Student: The target is a GPW/gp25 family protein from Enterobacteriaceae: MNGTNIRTGRRLAGVSHLRQSVEDILTTPVGTRVLRRDYGSQLPALVDNPQDEQTRMNILRETAGALARHEPRLLLIKVTVRYDGPGAFTLILEGKEKRTGQSLIQEVTVYGRNRQY

The starting minibinder is: DKKKDADSEFSEAEAERLIEIFIEIFKEIIKAIKKGAKDKEEVMSQFIILEVYLKQMKEDAKDNPELQKILEKLEEFLEKLMKEFKK

The predicted pose of the binder on its target:
């Protein structure tokens, strides 16, 4: 009645679903989904690499590639790789939803695959 | 034909809109270069992202020769910009 619809998720589902998809793609190691073995990214495998410029470039390529392959609704404009210490890196993503042009800014922290404890 | 079965494929209208957005990204890169961007790595990362997207778009649009021509021209333009930026 006053626009307080429990289904406010229609707008949030659009952007929120996109954010969830982006995080899932980037943090899911390739080969871990039985029915979609190409789904995900190689980013978890890059966490244990040296934190140097070559690895930064590989992270950039894989981030853009994984999103281009698996999230066609997103236009990725900028990626910043932030190293805050060993064992993880953080991606600061800037992009737009292709249909609406709506801007998206998102942080995704990626941990290595050996983090099982 | 197969075109009808590919509703999830990249449409011409979506391609044109995407190209316009990519042109805006090119403009932002040029602005950063002209301002003497403090972080050349940031500019190079944007070039890399655009290069990856263009490659993916060409794969997705293999059945659309007009879009292929546009994407080839964008790739040529990007290549020239990267060479100029490295100088």
């Amino acid at each position: 009645m006053n626009g307080t619809n429990i289904r406010t998720g229609r707008r949030l589902a659009g952007v929120s679903h996109l954010r969830q998809s982006v995080e899932d793609i980037l943090t899911t190691p390739v080969g871990t989904r039985v029915l979609r073995r190409d789904y995900g990214s190689q980013l978890p495998a890059l966490v244990d690499n040296p934190q140097d410029e070559q690895t930064r470039m590989n992270i950039l390529r894989e981030t853009a590639g994984a999103l281009a392959r698996h999230e066609p609704r997103l236009l990725l404009i900028k990626v910043t790789v932030r190293y805050d210490g060993p064992g993880a890196f953080t991606l600061i993503l800037e992009g737009k939803e292709k249909r609406t042009g709506q801007s998206l800014i998102q942080e995704v922290t990626v941990y290595g695959r050996n983090r099982q404890y | 034909d197969k075109k009808k079965d590919a509703d999830s494929e990249f449409s011409e209208a979506e391609a044109e809109r995407l190209i316009e957005i990519f042109i805006e990204i090119f403009k932002e890169i040029i602005k950063a270069i002209k301002k003497g961007a403090k972080d050349k790595e940031e500019v190079m990362s944007q070039f890399i992202i655009l290069e990856v997207y263009l490659k993916q778009m060409k794969e997705d649009a293999k059945d659309n020769p007009e879009l292929q021509k546009i994407l080839e021209k964008l790739e040529e333009f990007l290549e020239k910009l990267m060479k100029e930026f490295k100088k």

All structures here are computer models, and every binding outcome is predicted from them rather than measured.

Is it true that the binder mutations Ile21Asp and Glu41Gln would leave binding unaffected?

Tutor: No, binding is predicted to rise, and this mutant becomes the template. On the binder's first helix, Asp21 keeps isoleucine's contact with target Leu75 and adds a salt bridge to target Lys98. On the second, Gln41 removes a negative charge beside target Glu53. Either change could account for the gain.

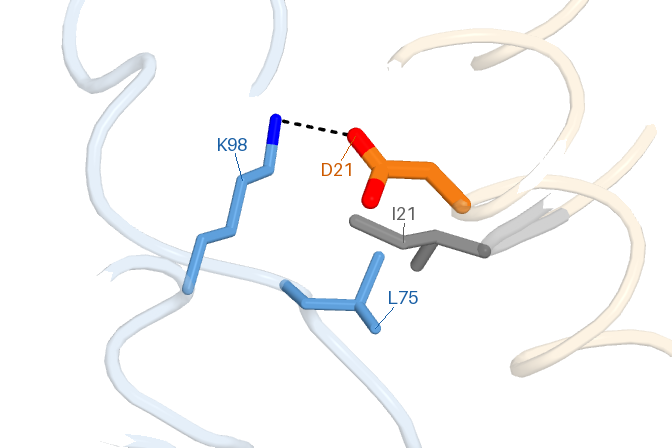
Ile21Asp near target Leu75 and Lys98, with the old binder overlaid on the new pose, the old side chain gray, the new one orange and target residues blue. Only one of the repeated predictions is pictured each time, with dashes for its possible hydrogen bonds; the text counts only contacts that most of the models share.

Student: How do Asp21Ile and Ile25Val affect affinity?

Tutor: Predicted affinity decreases, so the template stays. Restoring Ile21 gives up the bridge to target Lys98, while the shorter Val25 and binder Tyr53 both lose touch with target Leu75. Weaker charge pairing and thinner packing may both contribute.

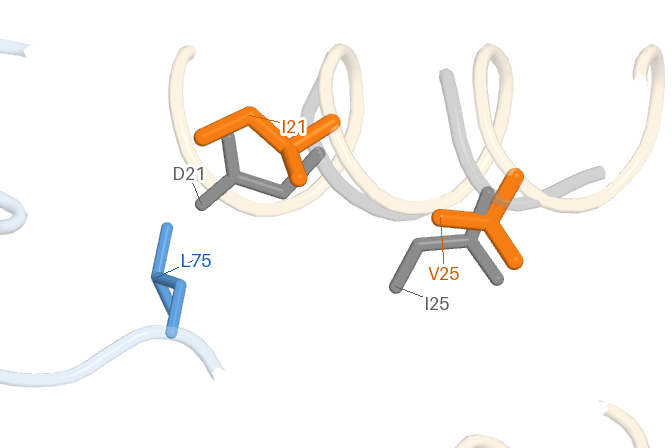
Asp21Ile and Ile25Val beside target Leu75, with the old binder overlaid on the new pose.

Student: Do Asp21Leu and Ile25Arg favour or disfavour binding?

Tutor: Neither, in the model, and they are not kept. Leu21 loses the Lys98 bridge but rests against target Leu75 and Lys96, and Arg25 shifts from Leu75 to target Ile77. Binder Glu14 also pairs with target Arg99, so new contacts may offset the loss.

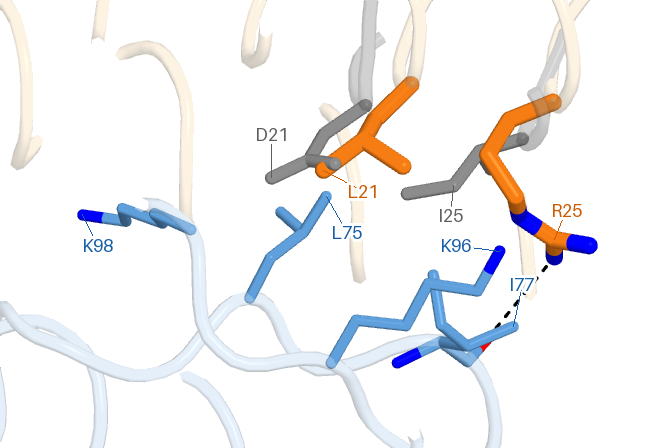
Asp21Leu and Ile25Arg with target Leu75, Ile77, Lys96 and Lys98, the old binder overlaid on the new pose.

Student: Would Glu24Gln and Val52Tyr leave binding unaffected?

Tutor: No, predicted binding drops sharply, and both are discarded. In the template, Glu24 bridges to target Lys96 and Val52 sits against target Ala64. The mutant cannot be placed on the target reliably, so its contacts are unknown. Tyrosine may be too bulky there, but the lost charge could matter too.

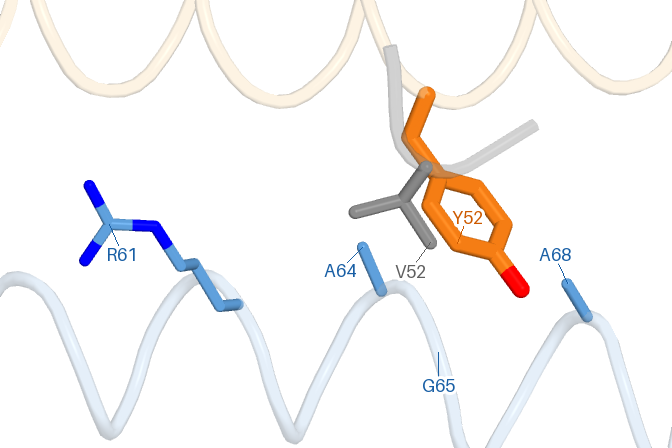
Val52Tyr with target Arg61, Ala64, Gly65 and Ala68.

Student: Evaluate the effect of Ile25Trp and Val52Met.

Tutor: The predictions show no discernible effect, so the template stands. Trp25 stays on target Leu75 and hydrogen-bonds to the target backbone at Leu76. Flexible Met52 extends beyond Ala64 to target Arg61 and Gly65. Target Lys96 switches partners from binder Glu24 to Glu28, and other contacts with Leu75 fade, perhaps cancelling any gain.

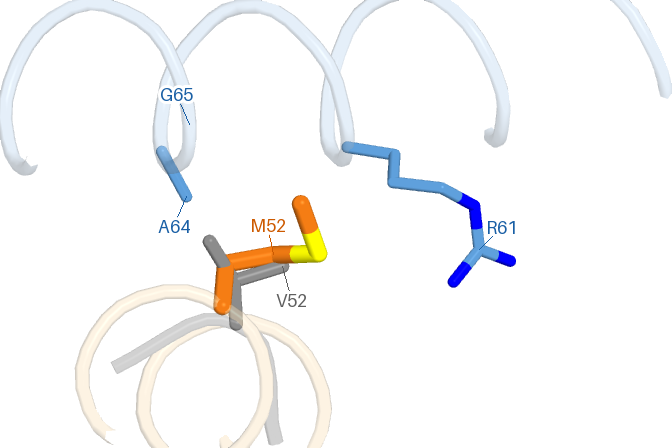
Val52Met against target Arg61, Ala64 and Gly65.

Student: Comment on whether Ile25Phe and Glu42Gln favour binding.

Tutor: They are predicted to make little difference and are set aside. Phe25 spreads from target Leu75 across Leu76 and Ile77 on the same strand. Gln42 still touches target Lys78 but cannot form a salt bridge, and binder Glu24 loses its bridge to Lys96. Broader packing may balance the lost charge pairs.

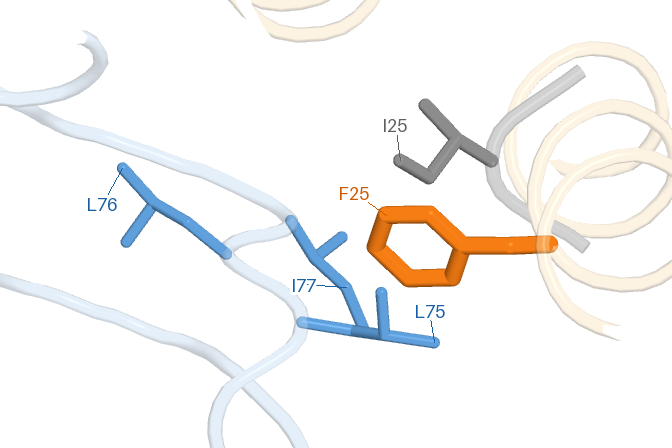
Ile25Phe along target Leu75, Leu76 and Ile77.

Student: Is binding unaffected by Gln46Arg and Ile48Thr?

Tutor: Yes, predicted binding is essentially unchanged, as is the template. Gln46 only grazes the target strand, whereas Arg46 lies against target Lys78, bringing positive charges together. Thr48 is smaller and more polar than isoleucine, yet still reaches Met57, Leu60 and Arg61 on the target helix.

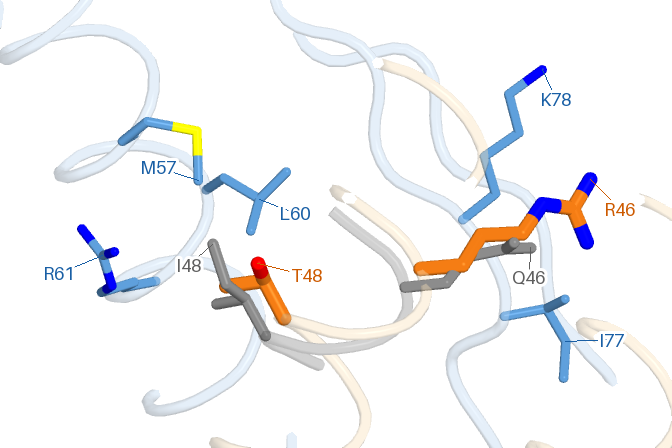
Ile48Thr and Gln46Arg with target Met57, Leu60, Arg61, Ile77 and Lys78.

Student: What do Leu18Val and Gln56Val do to affinity?

Tutor: Predicted affinity increases greatly, making this the new template. Neither residue at binder position 18 holds a lasting target contact. Val56 meets target Ala68 and Arg69 as glutamine does, but a compact nonpolar group may suit that surface better. Binder Ile49 gains target Leu60, while Tyr53 loses Leu75 and a hydrogen bond to the Leu76 backbone. These contacts do not explain so large a gain, and neither mutation can take sole credit.

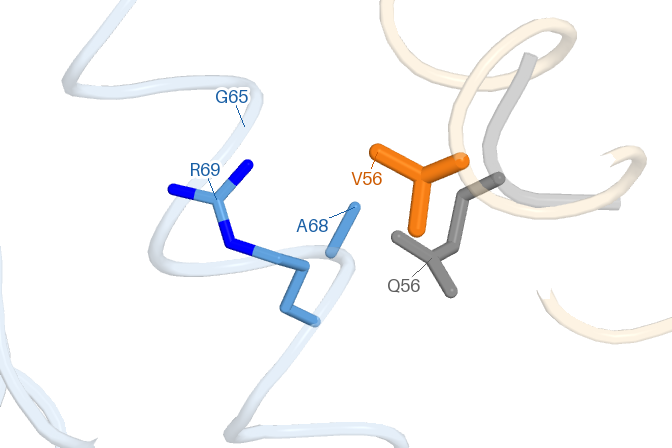
Gln56Val beside target Gly65, Ala68 and Arg69.

Student: Do Ile48Tyr and Val56Leu help or hinder binding?

Tutor: They strongly disfavour it in the model and are dropped. Tyr48 keeps target Met57 but loses Leu60 and Arg61. Leu56 leaves target Ala68 and Arg69 for Gly65, and binder Ile49 also comes off Leu60. Either larger side chain may keep the helices from fitting closely.

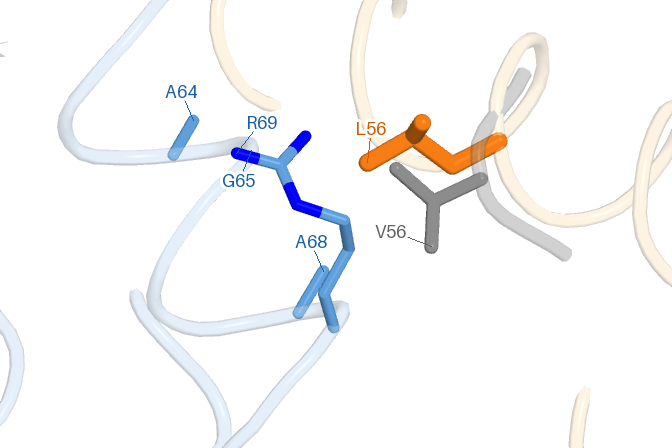
Val56Leu with target Ala64, Gly65, Ala68 and Arg69.

Student: Is it true that Ser45Asp would leave binding unaffected?

Tutor: No, binding is expected to rise, and Asp45 joins the template. Serine only brushes target Leu60, whereas aspartate settles against it and forms a salt bridge with target Arg56. Binder Gln41 also meets Arg56, and binder Glu28 pairs with target Lys96. This mutation acts alone, and its new charge pair is the likeliest explanation.

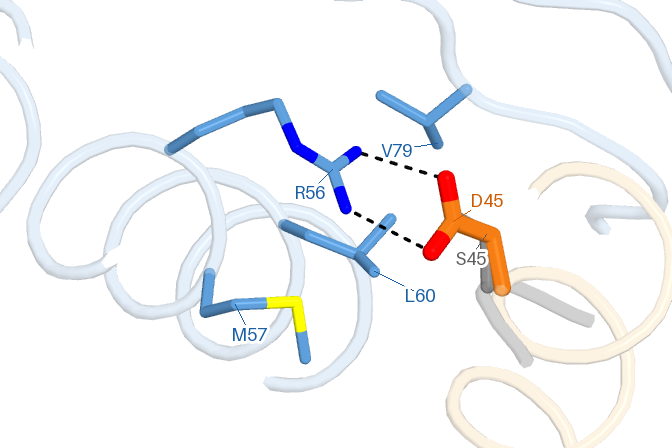
Ser45Asp with target Arg56, Met57, Leu60 and Val79.

Student: Evaluate Glu9Val together with Arg17Asp.

Tutor: There is no discernible effect on predicted affinity, and neither is kept. Both lie on the binder's first helix, with no persistent target contact before or after.

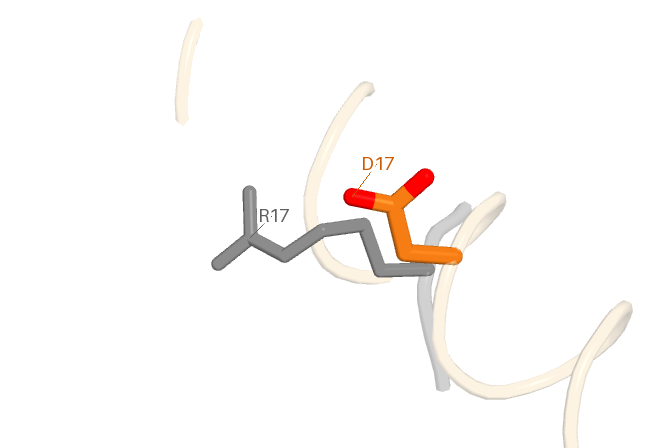
Arg17Asp, with no target residue close enough to draw.

Student: Does Arg17Asp alone favour or disfavour binding?

Tutor: It is predicted to do neither, so Arg17 stays. The charge reversal occurs away from the target, and the matching outcomes suggest that Glu9Val matters little too.

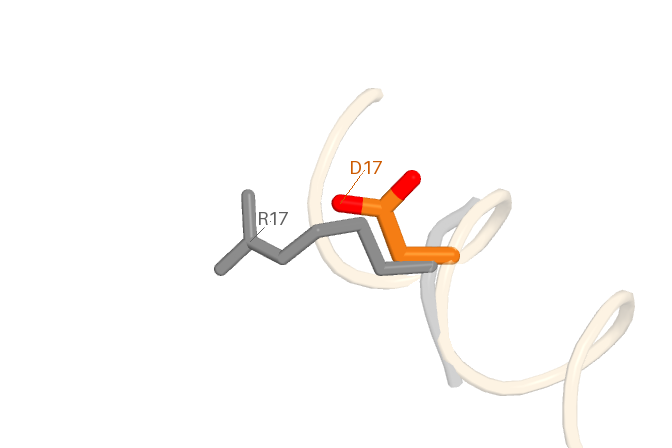
Arg17Asp alone, with no target residue within drawing range.

Student: Would Gln46Arg and Ile48Thr leave the current template's binding unaffected?

Tutor: Yes, essentially unaffected in the model, and again they are left out. Arg46 approaches the like charge of target Lys78. Thr48 holds target Leu60 and Arg61 but now misses Met57, and binder Gln41 slips off target Arg56. These small losses seem tolerable.

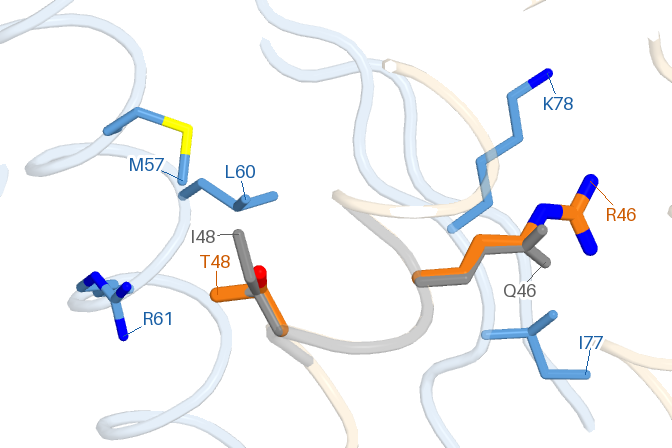
Ile48Thr and Gln46Arg near target Met57, Leu60, Arg61, Ile77 and Lys78.

Student: How does affinity respond to Glu24Leu and Glu42Leu?

Tutor: Computed affinity decreases, so both glutamates stay. Leu24 keeps the contact with target Leu75, while Leu42 touches target Lys78 without the salt bridge. Binder Ile49 loses target Val79, although Tyr53 gains hydrogen bonds to the target backbone. The earlier mutant with Gln42 loses the same bridge without a net penalty, so that loss may not be the whole explanation.

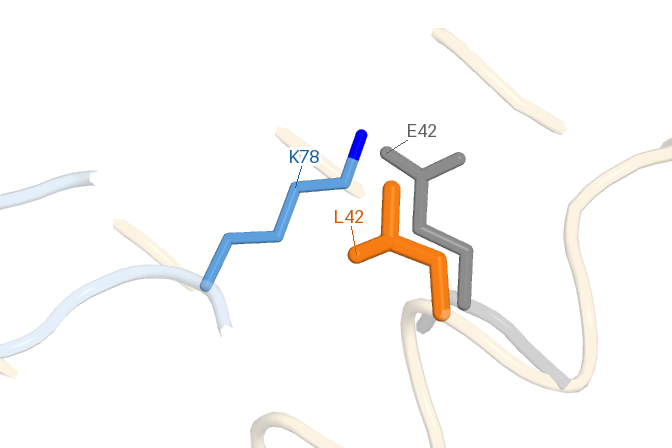
Glu42Leu beside target Lys78.

Student: Comment on whether Ile49Phe favours or disfavours binding.

Tutor: It is predicted to disfavour binding strongly, and Ile49 is retained. Isoleucine fits between Leu60 and Ala64 on the target helix and Leu76, Lys78 and Val79 on the target strand. Phenylalanine gains Ile77 but loses Ala64 and Leu76, and binder Ile48 comes away from Met57 and Leu60. The rigid ring probably fits this groove poorly and displaces its neighbour.

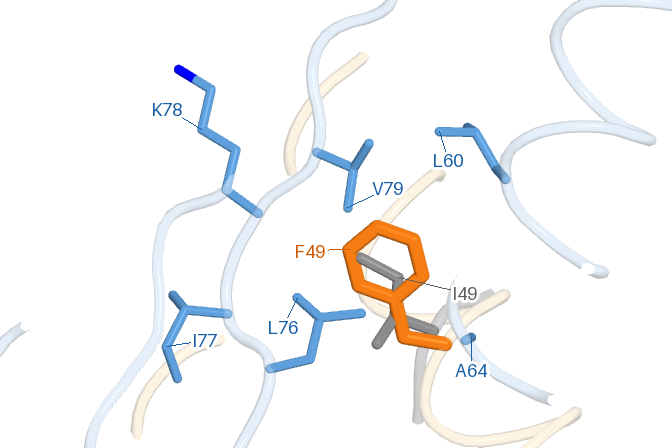
Ile49Phe among target Leu60, Ala64, Leu76, Ile77, Lys78 and Val79.

Student: Is binding indifferent to Ile25Val and Ile48Glu?

Tutor: No, modelled binding drops, and the template stands. Val25 still touches target Leu75. Glu48 keeps isoleucine's contacts and bridges to target Arg61, but binder Glu51 loses its own bridge to that arginine. The swap may gain little while placing a charge against nonpolar Met57 and Leu60. Val25 appears in an earlier weakened mutant, so it could also contribute.

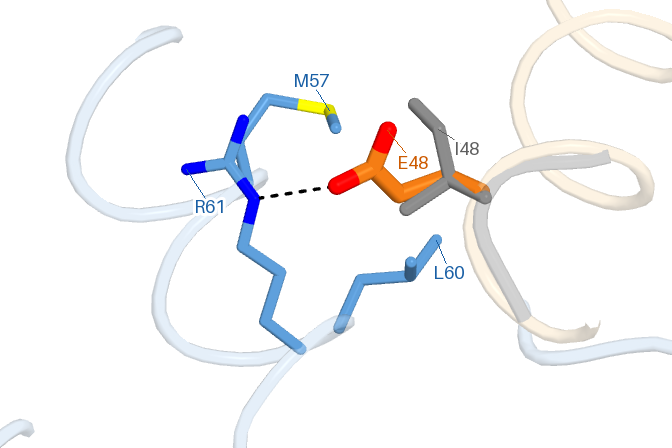
Ile48Glu against target Met57, Leu60 and Arg61.

Student: Evaluate the effect of Glu24Phe and Gln46Ala.

Tutor: Predicted affinity decreases, and neither is adopted. Phe24 lies against target Leu75 and Lys96, while Ala46, like glutamine, only skims target Ile77. As in the Leu24 mutant, binder Tyr53 gains backbone hydrogen bonds and Ile49 loses target Val79. The binder may be shifting unfavourably, though the cause is not isolated.

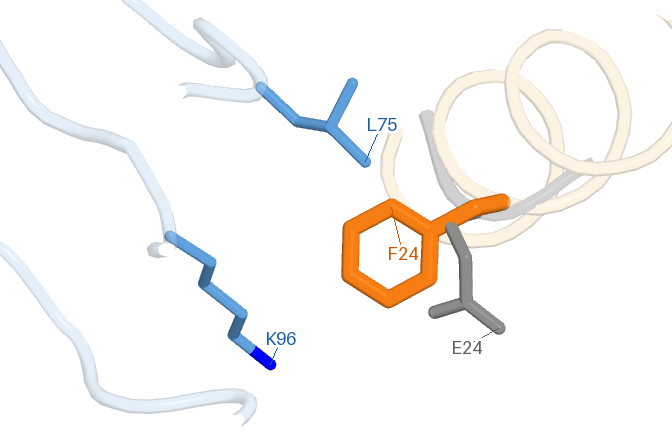
Glu24Phe beside target Leu75 and Lys96.

Student: Which design is best overall?

Tutor: The template carrying Leu18Val, Ile21Asp, Glu41Gln, Ser45Asp and Gln56Val, which is predicted to bind far better than the start: DKKKDADSEFSEAEAERVIEDFIEIFKEIIKAIKKGAKDKQEVMDQFIILEVYLKVMKEDAKDNPELQKILEKLEEFLEKLMKEFKK

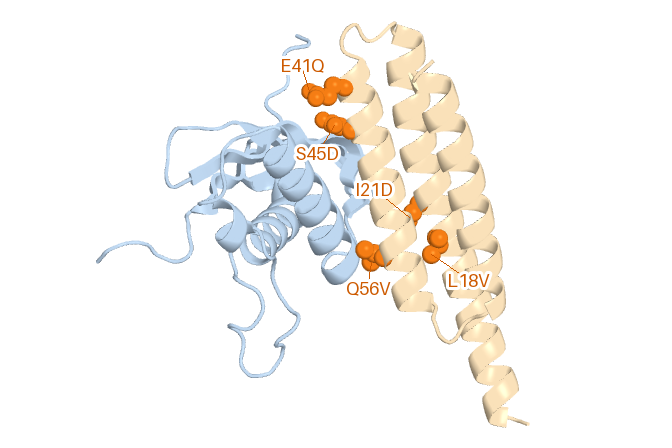
The final complex, with the target pale blue, the binder pale orange and side chains that differ from the start as orange spheres.

Student: What does this target want from a binder?

Tutor: The predictions favour modest nonpolar side chains along the binder's second helix. Ile49 fills the groove between the target's helix and strand, Ile48 covers target Met57, Leu60 and Arg61, Val52 meets Ala64, and Val56 meets Ala68 and Arg69. On the first helix, Ile25 covers target Leu75, and larger residues there are tolerated in the combinations tried.

Around this core, the models favour acidic groups facing the target's positive charges: Asp21 with Lys98, Glu28 with Lys96, Glu42 with Lys78, Asp45 with Arg56 and Glu51 with Arg61. Neutral Gln41 suits the spot beside target Glu53. Of these, only Asp45 has its benefit isolated.

The clearest thing to avoid is phenylalanine at binder position 49. Tyrosine at 48 or 52, glutamate at 48, leucine at 42 or 56, valine at 25 and replacements of Glu24 also accompany weaker predicted binding, though always alongside another mutation.